Tuning a nanobody against an HTH cro/C1-type protein

A leucine near the end of a helix sits at the heart of this site, with a phenylalanine beside it and charged residues around the rim. It belongs to the target, an HTH cro/C1-type domain-containing protein from Eubacteriales. The binder is a nanobody of 115 residues.

Target sequence: MERFGVKLRQLREDKGLTQQEFASLLDMNRATISHYESNLSYPCADVLVKMANFFHVSVDQLLGRSGISVDVFDGLTEEQIQSVQEIMRQYRDMNHRLSQYEHSHCES

Starting binder: EVQLVESGGGLVQTGDSLRLSCAASGSISDAQQVAWFRQAPGKQRELVARVDIDGNIKYADFAKVRFTISRDTAKQTVYLQMSSLRPEDTAVYYCAVIKRSAVYWGQGTQVTVSS

Here is the predicted structure of the unmutated complex.
Amino acid sequence: MERFGVKLRQLREDKGLTQQEFASLLDMNRATISHYESNLSYPCADVLVKMANFFHVSVDQLLGRSGISVDVFDGLTEEQIQSVQEIMRQYRDMNHRLSQYEHSHCES
Amino acid sequence: EVQLVESGGGLVQTGDSLRLSCAASGSISDAQQVAWFRQAPGKQRELVARVDIDGNIKYADFAKVRFTISRDTAKQTVYLQMSSLRPEDTAVYYCAVIKRSAVYWGQGTQVTVSS
Repeated sequence: MERFGVKLRQLREDKGLTQQEFASLLDMNRATISHYESNLSYPCADVLVKMANFFHVSVDQLLGRSGISVDVFDGLTEEQIQSVQEIMRQYRDMNHRLSQYEHSHCES
Repeated sequence: EVQLVESGGGLVQTGDSLRLSCAASGSISDAQQVAWFRQAPGKQRELVARVDIDGNIKYADFAKVRFTISRDTAKQTVYLQMSSLRPEDTAVYYCAVIKRSAVYWGQGTQVTVSS
């Protein structure tokens, strides 16, 4: 739990973004990001996936559940990453038509 | 690595229009988002507009009616068309490209709107 807020802040700062800039890019309020980073509230599953996609980490890495933090694209060129991302987008479109894991517990 | 160069800023009068351009040194086709931000003196840098890889656009409330973001992937260029400019639009305008590996920022272009 403490790991989530710290991990989120580290990922945001590693990209060089202020809370306000990051919130704007995710279509969220800065105050909500501040609450997440201070562990005052926790995001819904949809927001967790959005953050994981933005930072290119797993939801488990974002939640601090893994002892090993591995960038799936580590060692790949920008062109190779672009190709893999196109394939992943196509799979996500197919998955939107099918049932998926969902966590209904979230901040409201 | 991508280098971004903004242009098109300047001194204009209230009610004028400007078109800002952001030329990228590399491909922006794989960018998660491209965006314009602005920073007025003494304020935090704030979003003006963004467009994601699927073409979805989001504008800040102050920009929704008066500004238009677009991209030309063939020219690796992002544009911001600004209309009905007001003194409160005075700021340094920054182009941003959000890629998986990093967020790239330009050096900014000054827009000054006199009354």

Every structure and outcome here is computed, and none is a laboratory measurement. Numbering runs sequentially along each chain, without an antibody scheme.

At the start, the target's Leu25 meets binder Gln33, Phe37, Arg50 and Ile98. The binder's framework also covers target Glu21 and Ser24, while its CDR2 loop reaches target Asp27 and its CDR3 loop lies across target Lys15, Leu17, Phe54 and His56. Each mutant is built on and compared with the template, meaning the best design so far.

1. After Ala35Met/Arg100Leu, how well does the nanobody bind? Prediction: Probably far less well than before. In the template, binder Ala35 in CDR1 grazes target Leu25, while Arg100 in CDR3 hydrogen-bonds to target His56 and, through its backbone, to target Lys15. The mutant cannot be placed reliably on the target, and this pair alone does not show which mutation is responsible.

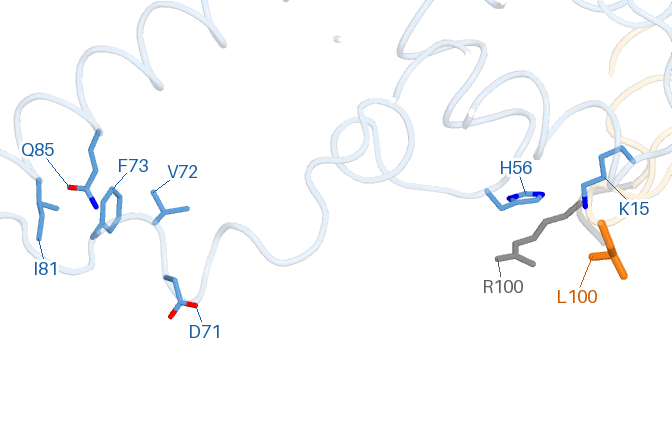
Arg100Leu near target Lys15 and His56, with the old side chain gray, the new one orange and target residues blue. In every panel, a dashed line is a polar contact in that particular model; the text follows the consensus of the predictions, so the two can differ.

2. Is the Arg50Ala version a better binder than the template? Prediction: No, it is expected to be poorer. Binder Arg50 in CDR2 rests against target Leu25 and hydrogen-bonds to the backbone of target Ser24. Alanine makes no lasting contact, presumably for lack of reach. Binder Lys58 takes up bonds to the target's Ser24 and Leu25 backbone, but gives up its salt bridge to target Asp27.

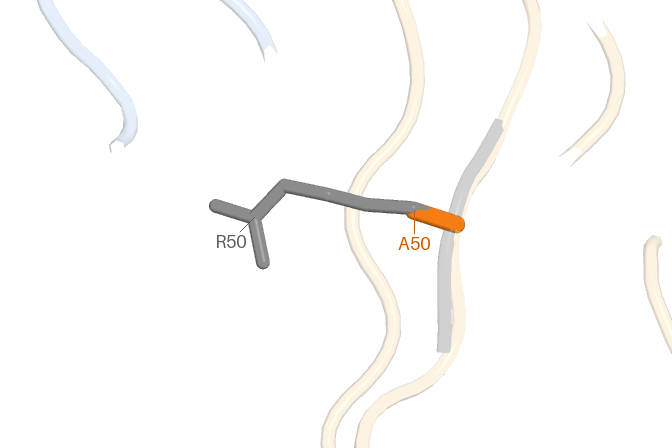
Arg50Ala, with the old binder laid onto the new pose and no target residue near enough to draw.

3. Is Ser101Leu favourable or unfavourable for binding? Prediction: Unfavourable. This CDR3 position only brushes target Lys15 with either side chain. Elsewhere, binder Gln32 gains hydrogen bonds to target Phe54 and His56, and the backbone of binder Lys99 bonds to target Lys15, so the contacts do not explain the decline.

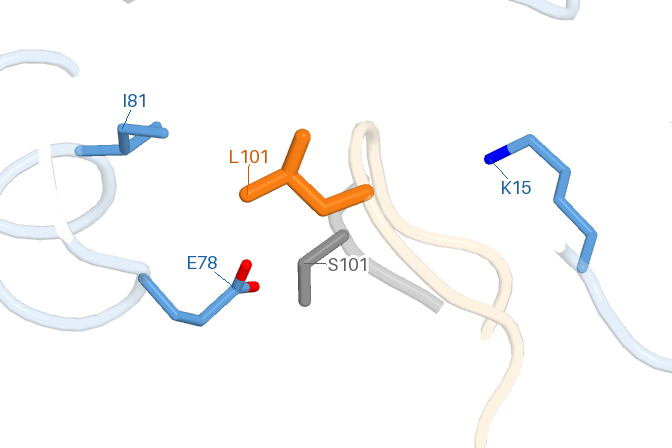
Ser101Leu with target Lys15, Glu78 and Ile81.

4. Is binding worse or better with Ile53Tyr/Arg100Leu? Prediction: Worse. Binder position 53 in CDR2 has no stable contact before or after. Leu100 still lies against target His56 and keeps the backbone bond to target Lys15, but its hydrocarbon side chain cannot hydrogen-bond to the histidine. That loss may contribute, although the mutations are not separated. A pose survives with Leu100 here, which casts suspicion on Met35 in mutant 1.

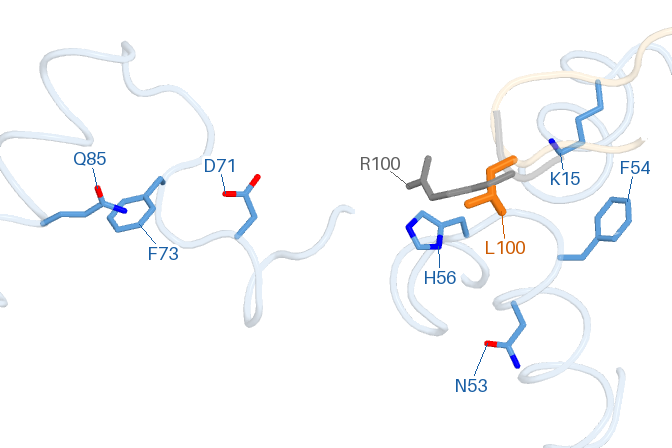
Arg100Leu with target residues including Lys15, Phe54 and His56.

5. With Val103Thr, does the binder become less sticky toward the target? Prediction: Yes, much less sticky. Binder Val103 in CDR3 nestles against target Lys15 and Leu17. Threonine keeps the Leu17 contact and hydrogen-bonds to the Lys15 backbone, and further bonds appear elsewhere. These gains do not account for the result; perhaps a hydroxyl is costly to bury where a methyl group sat.

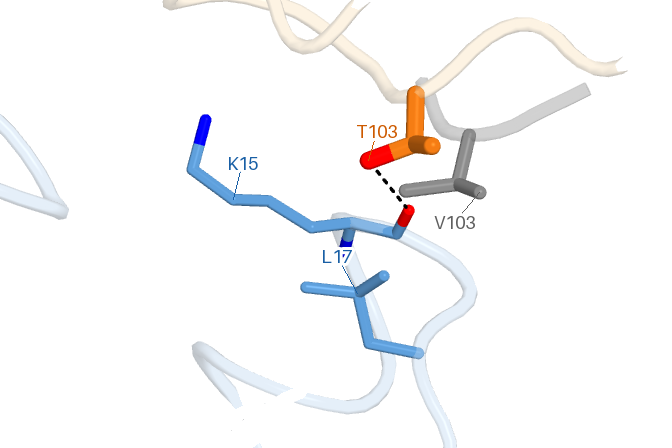
Val103Thr beside target Lys15 and Leu17.

6. How well does the nanobody bind after Lys58Arg? Prediction: Probably about as well as before. Either side chain at this CDR2 position lies against target Asp27 and forms a salt bridge with it, so the two positive groups seem interchangeable here. The template keeps lysine.

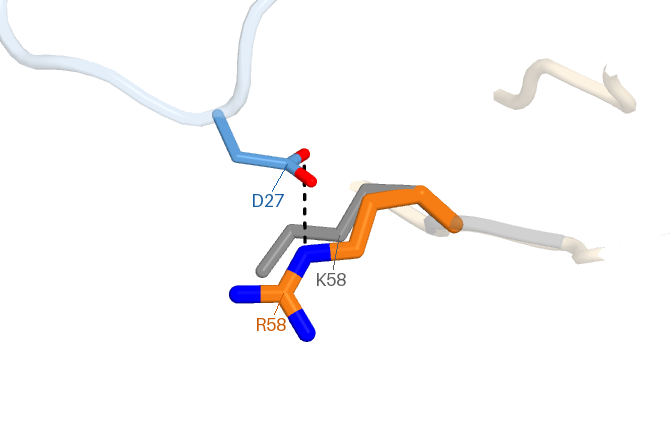
Lys58Arg and target Asp27, with the old binder laid onto the new pose.

7. Does Asp30Leu/Ala35Asp make a better binder than the template? Prediction: No, a far poorer one. Binder Asp30 in CDR1 has no regular partner on the target, and Ala35 lightly touches target Leu25. The mutant has no dependable pose to inspect. A carboxylate beside that leucine is a plausible cause, but Asp30Leu cannot be cleared.

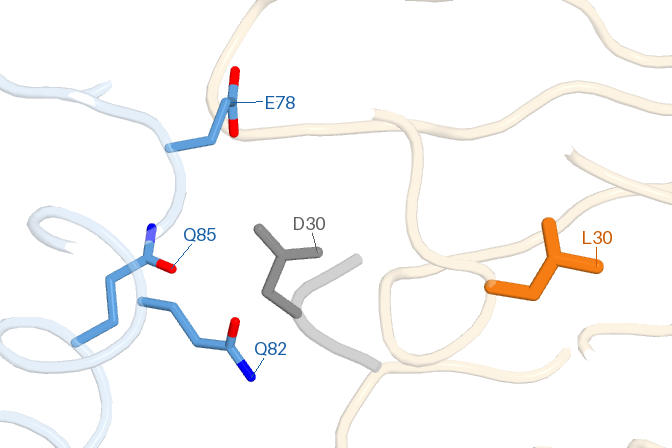
Asp30Leu laid onto the earlier pose, with target Glu78, Gln82 and Gln85.

8. Does Tyr104Phe count as favourable or unfavourable? Prediction: Neither; it looks neutral. Neither ring at this CDR3 position engages the target consistently, which may be why the hydroxyl is dispensable. Binder Arg100 loses its hydrogen bond to target His56 without evident cost, so that bond alone is a weak explanation for mutant 4. The template is unchanged.

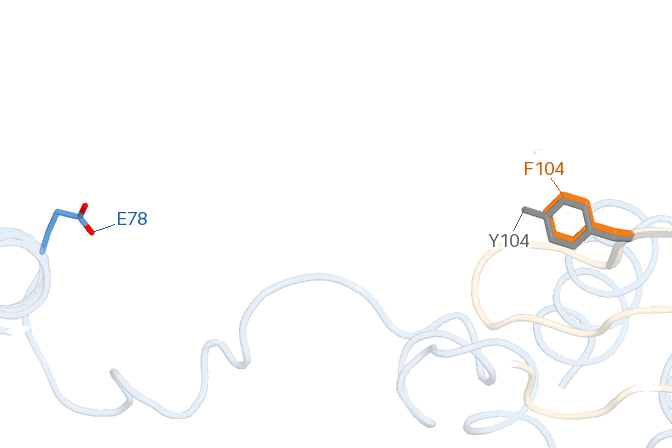
Tyr104Phe with target Glu78.

9. Does binding get worse or better with Asp30Tyr? Prediction: Worse. Unlike the aspartate, binder Tyr30 reaches target Gln82 and Glu86, outside the main site. Binder Gln32 and Lys99 also gain the hydrogen bonds seen in mutant 3. Again the design acquires contacts yet fares worse, and they offer no clear reason.

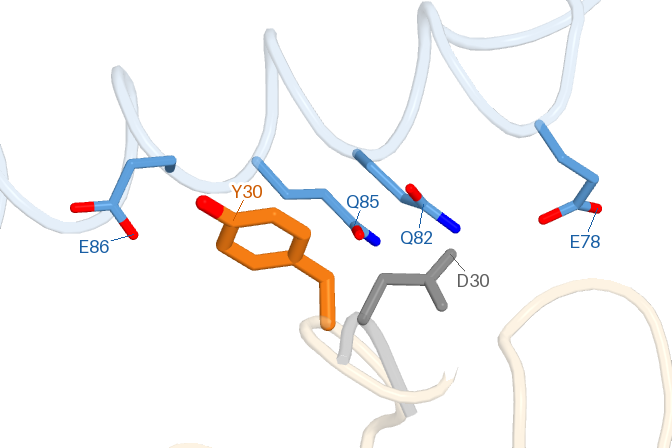
Asp30Tyr with target Glu78, Gln82, Gln85 and Glu86.

10. Does Ala35Ile make the binder less sticky? Prediction: Yes, far less. The light contact between binder Ala35 and target Leu25 gives way to a complex with no trustworthy arrangement. This time the mutation stands alone, so a change at position 35 is enough to do the damage. The likely reading is that the space beside the leucine suits little more than a methyl group.

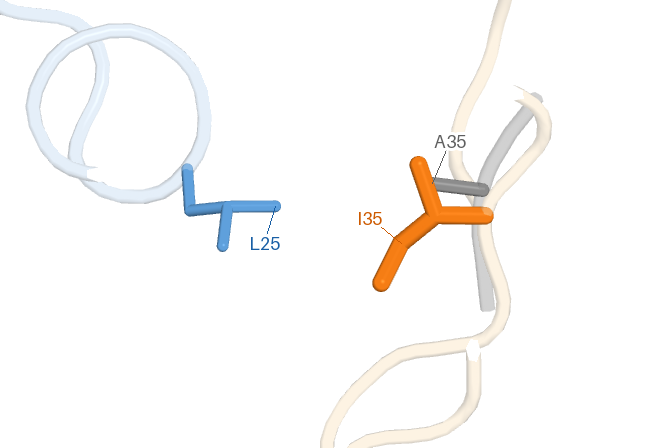
Ala35Ile beside target Leu25.

11. After Ala35Ser/Arg100Lys, how well does the nanobody bind? Prediction: Probably far less well. Both changes are conservative, yet no reliable pose remains to show the former contacts with target Leu25, Lys15 and His56. Neither mutation is isolated, but every mutant that replaces binder Ala35 ends this way. Even a small hydroxyl may be unwelcome there.

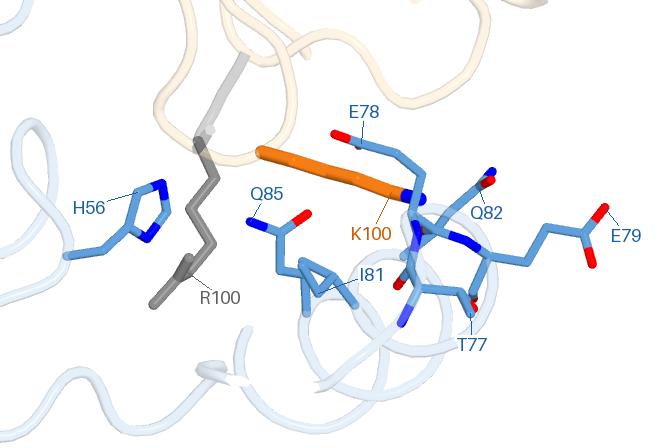
Arg100Lys laid onto the earlier pose, with target residues including His56, Glu78 and Ile81.

12. Is the Gln32Pro version a better binder than the template? Prediction: No, it is poorer. Binder Gln32 in CDR1 hydrogen-bonds to the backbone of target Asn53, whereas proline holds no contact, and binder Arg100 also loses its bond to target His56. Proline has no hydrogen-bond donor and restricts the loop's backbone, and either property could matter.

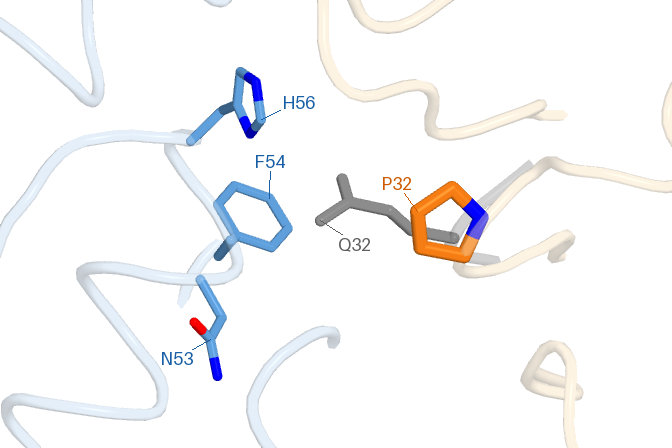
Gln32Pro with target Asn53, Phe54 and His56.

13. Is Arg100Asn favourable or unfavourable for binding? Prediction: Unfavourable. Asparagine keeps none of the arginine's contacts with target Lys15 and His56, and binder Val103 also comes away from Lys15. In this template, the shorter side chain seems to leave CDR3 less well seated.

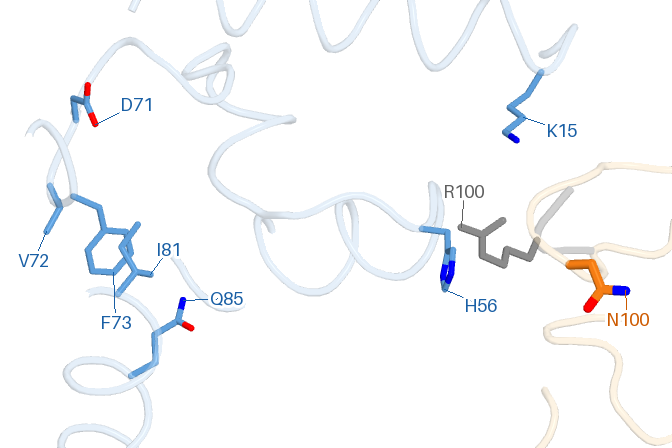
Arg100Asn with target residues including Lys15, His56 and Asp71.

14. Is binding worse or better with Ser101Gly/Ala102Ser? Prediction: Better. Both original CDR3 residues only skim target Lys15. Ser102 still does, but the pose shifts and the Gly101 backbone now hydrogen-bonds to that lysine. Binder Arg100 releases its hold on target Lys15 and His56, while binder Gln32 gains a bond to the backbone of target Phe54. Glycine's flexibility may let the loop settle differently, though the credit belongs to the pair. This mutant becomes the template.

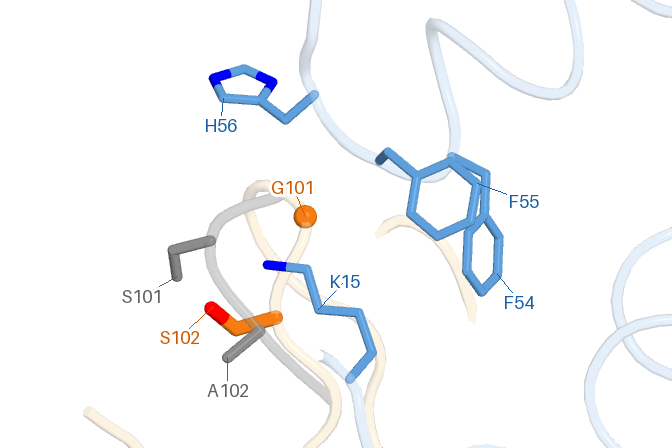
Ser101Gly/Ala102Ser with target Lys15, Phe54, Phe55 and His56, the old binder laid onto the new pose.

15. With Arg100Gly, does the binder become less sticky? Prediction: No, about equally sticky. In the shifted pose, binder Arg100 hardly meets target His56, and glycine can bond to that histidine through its backbone. The long side chain apparently matters less now that Gly101 holds target Lys15. The template retains arginine.

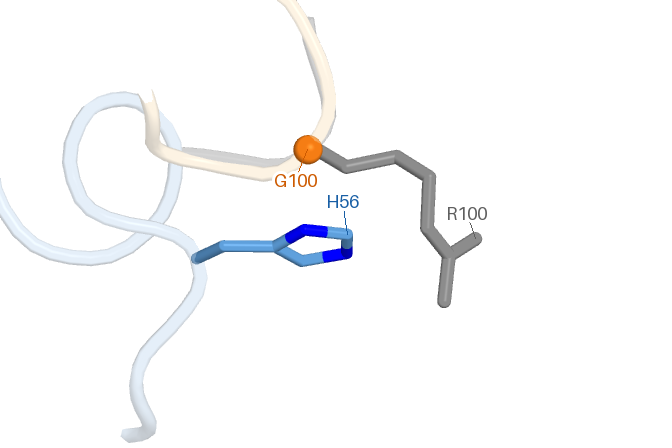
Arg100Gly beside target His56.

16. How well does the nanobody bind after Ile98Lys? Prediction: Probably far less well than before. Binder Ile98 in CDR3 sits against target Leu25 and Phe54, and with lysine no convincing pose emerges. A flexible, charged side chain is probably hard to bury on this nonpolar patch, where neither residue can offset the charge.

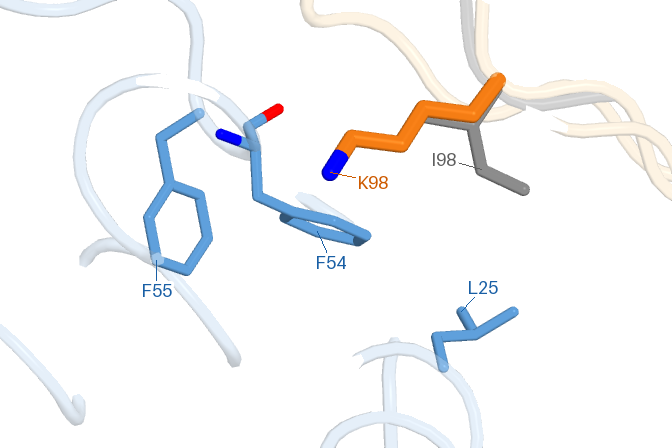
Ile98Lys laid onto the earlier pose, with target Leu25, Phe54 and Phe55.

17. Does Gln33Val give a better binder than the template? Prediction: No, they are on par. Binder Gln33 in CDR1 presses on target Leu25 and bonds to its backbone, while valine scarcely reaches it. Binder Gln32 also trades its hydrogen bonds for packing against target Asn53. New contacts may compensate: binder Arg50 bonds to the Leu25 backbone, and Arg100 returns to target His56. Glutamine stays.

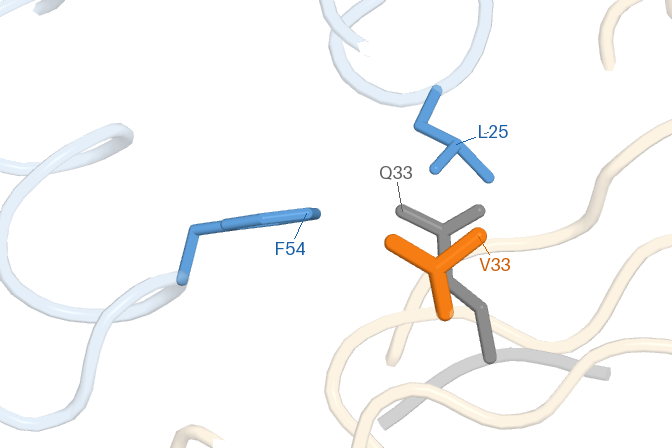
Gln33Val with target Leu25 and Phe54.

18. Is Arg50Lys favourable or unfavourable? Prediction: Favourable. Binder Lys50 gives up arginine's packing against target Leu25, but hydrogen-bonds to the backbone of both target Ser24 and Leu25 and forms a salt bridge with target Asp27. Binder Lys58 stops packing against that aspartate. The compact ammonium group seems to fit this cluster of oxygens better than arginine's broad tip, with the reach that alanine lacks. The mutation joins the template.

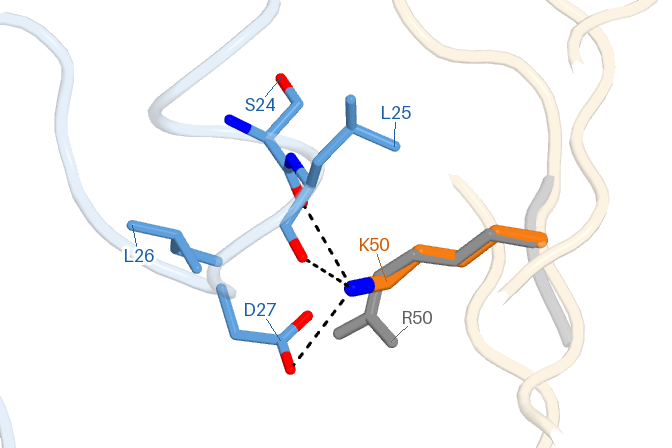
Arg50Lys with target Ser24, Leu25, Leu26 and Asp27.

19. Is binding worse or better with Ile98His? Prediction: Better. Binder His98 no longer leans on target Leu25, but stays against target Phe54 and adds a hydrogen bond to its backbone. Binder Gln33 gains packing against Leu25 and Ser102 bonds to target Lys15, while Lys50 loses its bond to target Ser24. Histidine may succeed where lysine fails because its flat, usually neutral ring can both pack and hydrogen-bond. The mutation is kept.

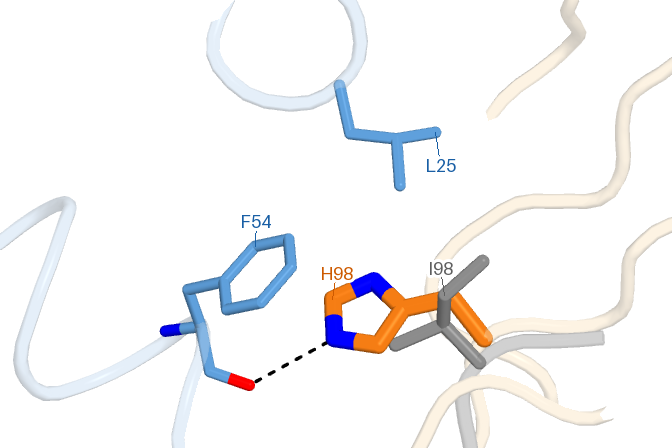
Ile98His beside target Leu25 and Phe54.

The best design overall carries Arg50Lys/Ile98His/Ser101Gly/Ala102Ser. It is predicted to bind far better than the starting nanobody, and its interface is modelled with confidence.

Final binder: EVQLVESGGGLVQTGDSLRLSCAASGSISDAQQVAWFRQAPGKQRELVAKVDIDGNIKYADFAKVRFTISRDTAKQTVYLQMSSLRPEDTAVYYCAVHKRGSVYWGQGTQVTVSS

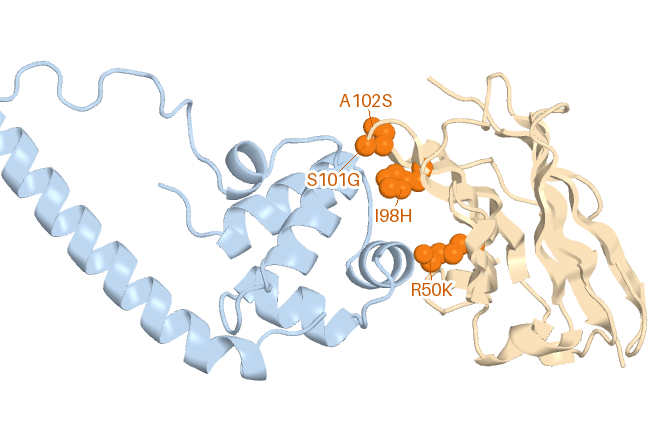
The whole final complex, with the target pale blue, the binder pale orange and side chains that differ from the start as orange spheres.

The predictions favour a binder that fits closely around target Leu25 and Phe54 and pairs with the backbone oxygens nearby. On the binder, that means alanine at 35, a side chain at 98 that can both pack and hydrogen-bond, as histidine does, and a long positive one at 50, preferably lysine, to link the target's Leu25 backbone with Asp27. Binder Gln32 and Gln33 add bonds to the target's backbone, although valine is tolerated at 33.

Along CDR3, the predictions favour Gly101 and Ser102 together facing target Lys15, and nonpolar Val103 against target Leu17. Binder framework residues Phe37, Arg45, Leu47 and Trp105 cover target Leu17, Glu21, Ser24 and Leu25, with Arg45 supplying a salt bridge to Glu21, though no mutant tests them.

The changes to avoid in the binder, by these predictions, are added bulk and probably polarity at 35, lysine at 98, threonine at 103, alanine at 50, proline at 32, leucine at 101 and tyrosine at 30. Position 100 needs judging in its current pose, since asparagine is costly before the shift and glycine is tolerated after it. Extra hydrogen bonds alone are a poor guide, because several mutants gain them and are still expected to bind less well.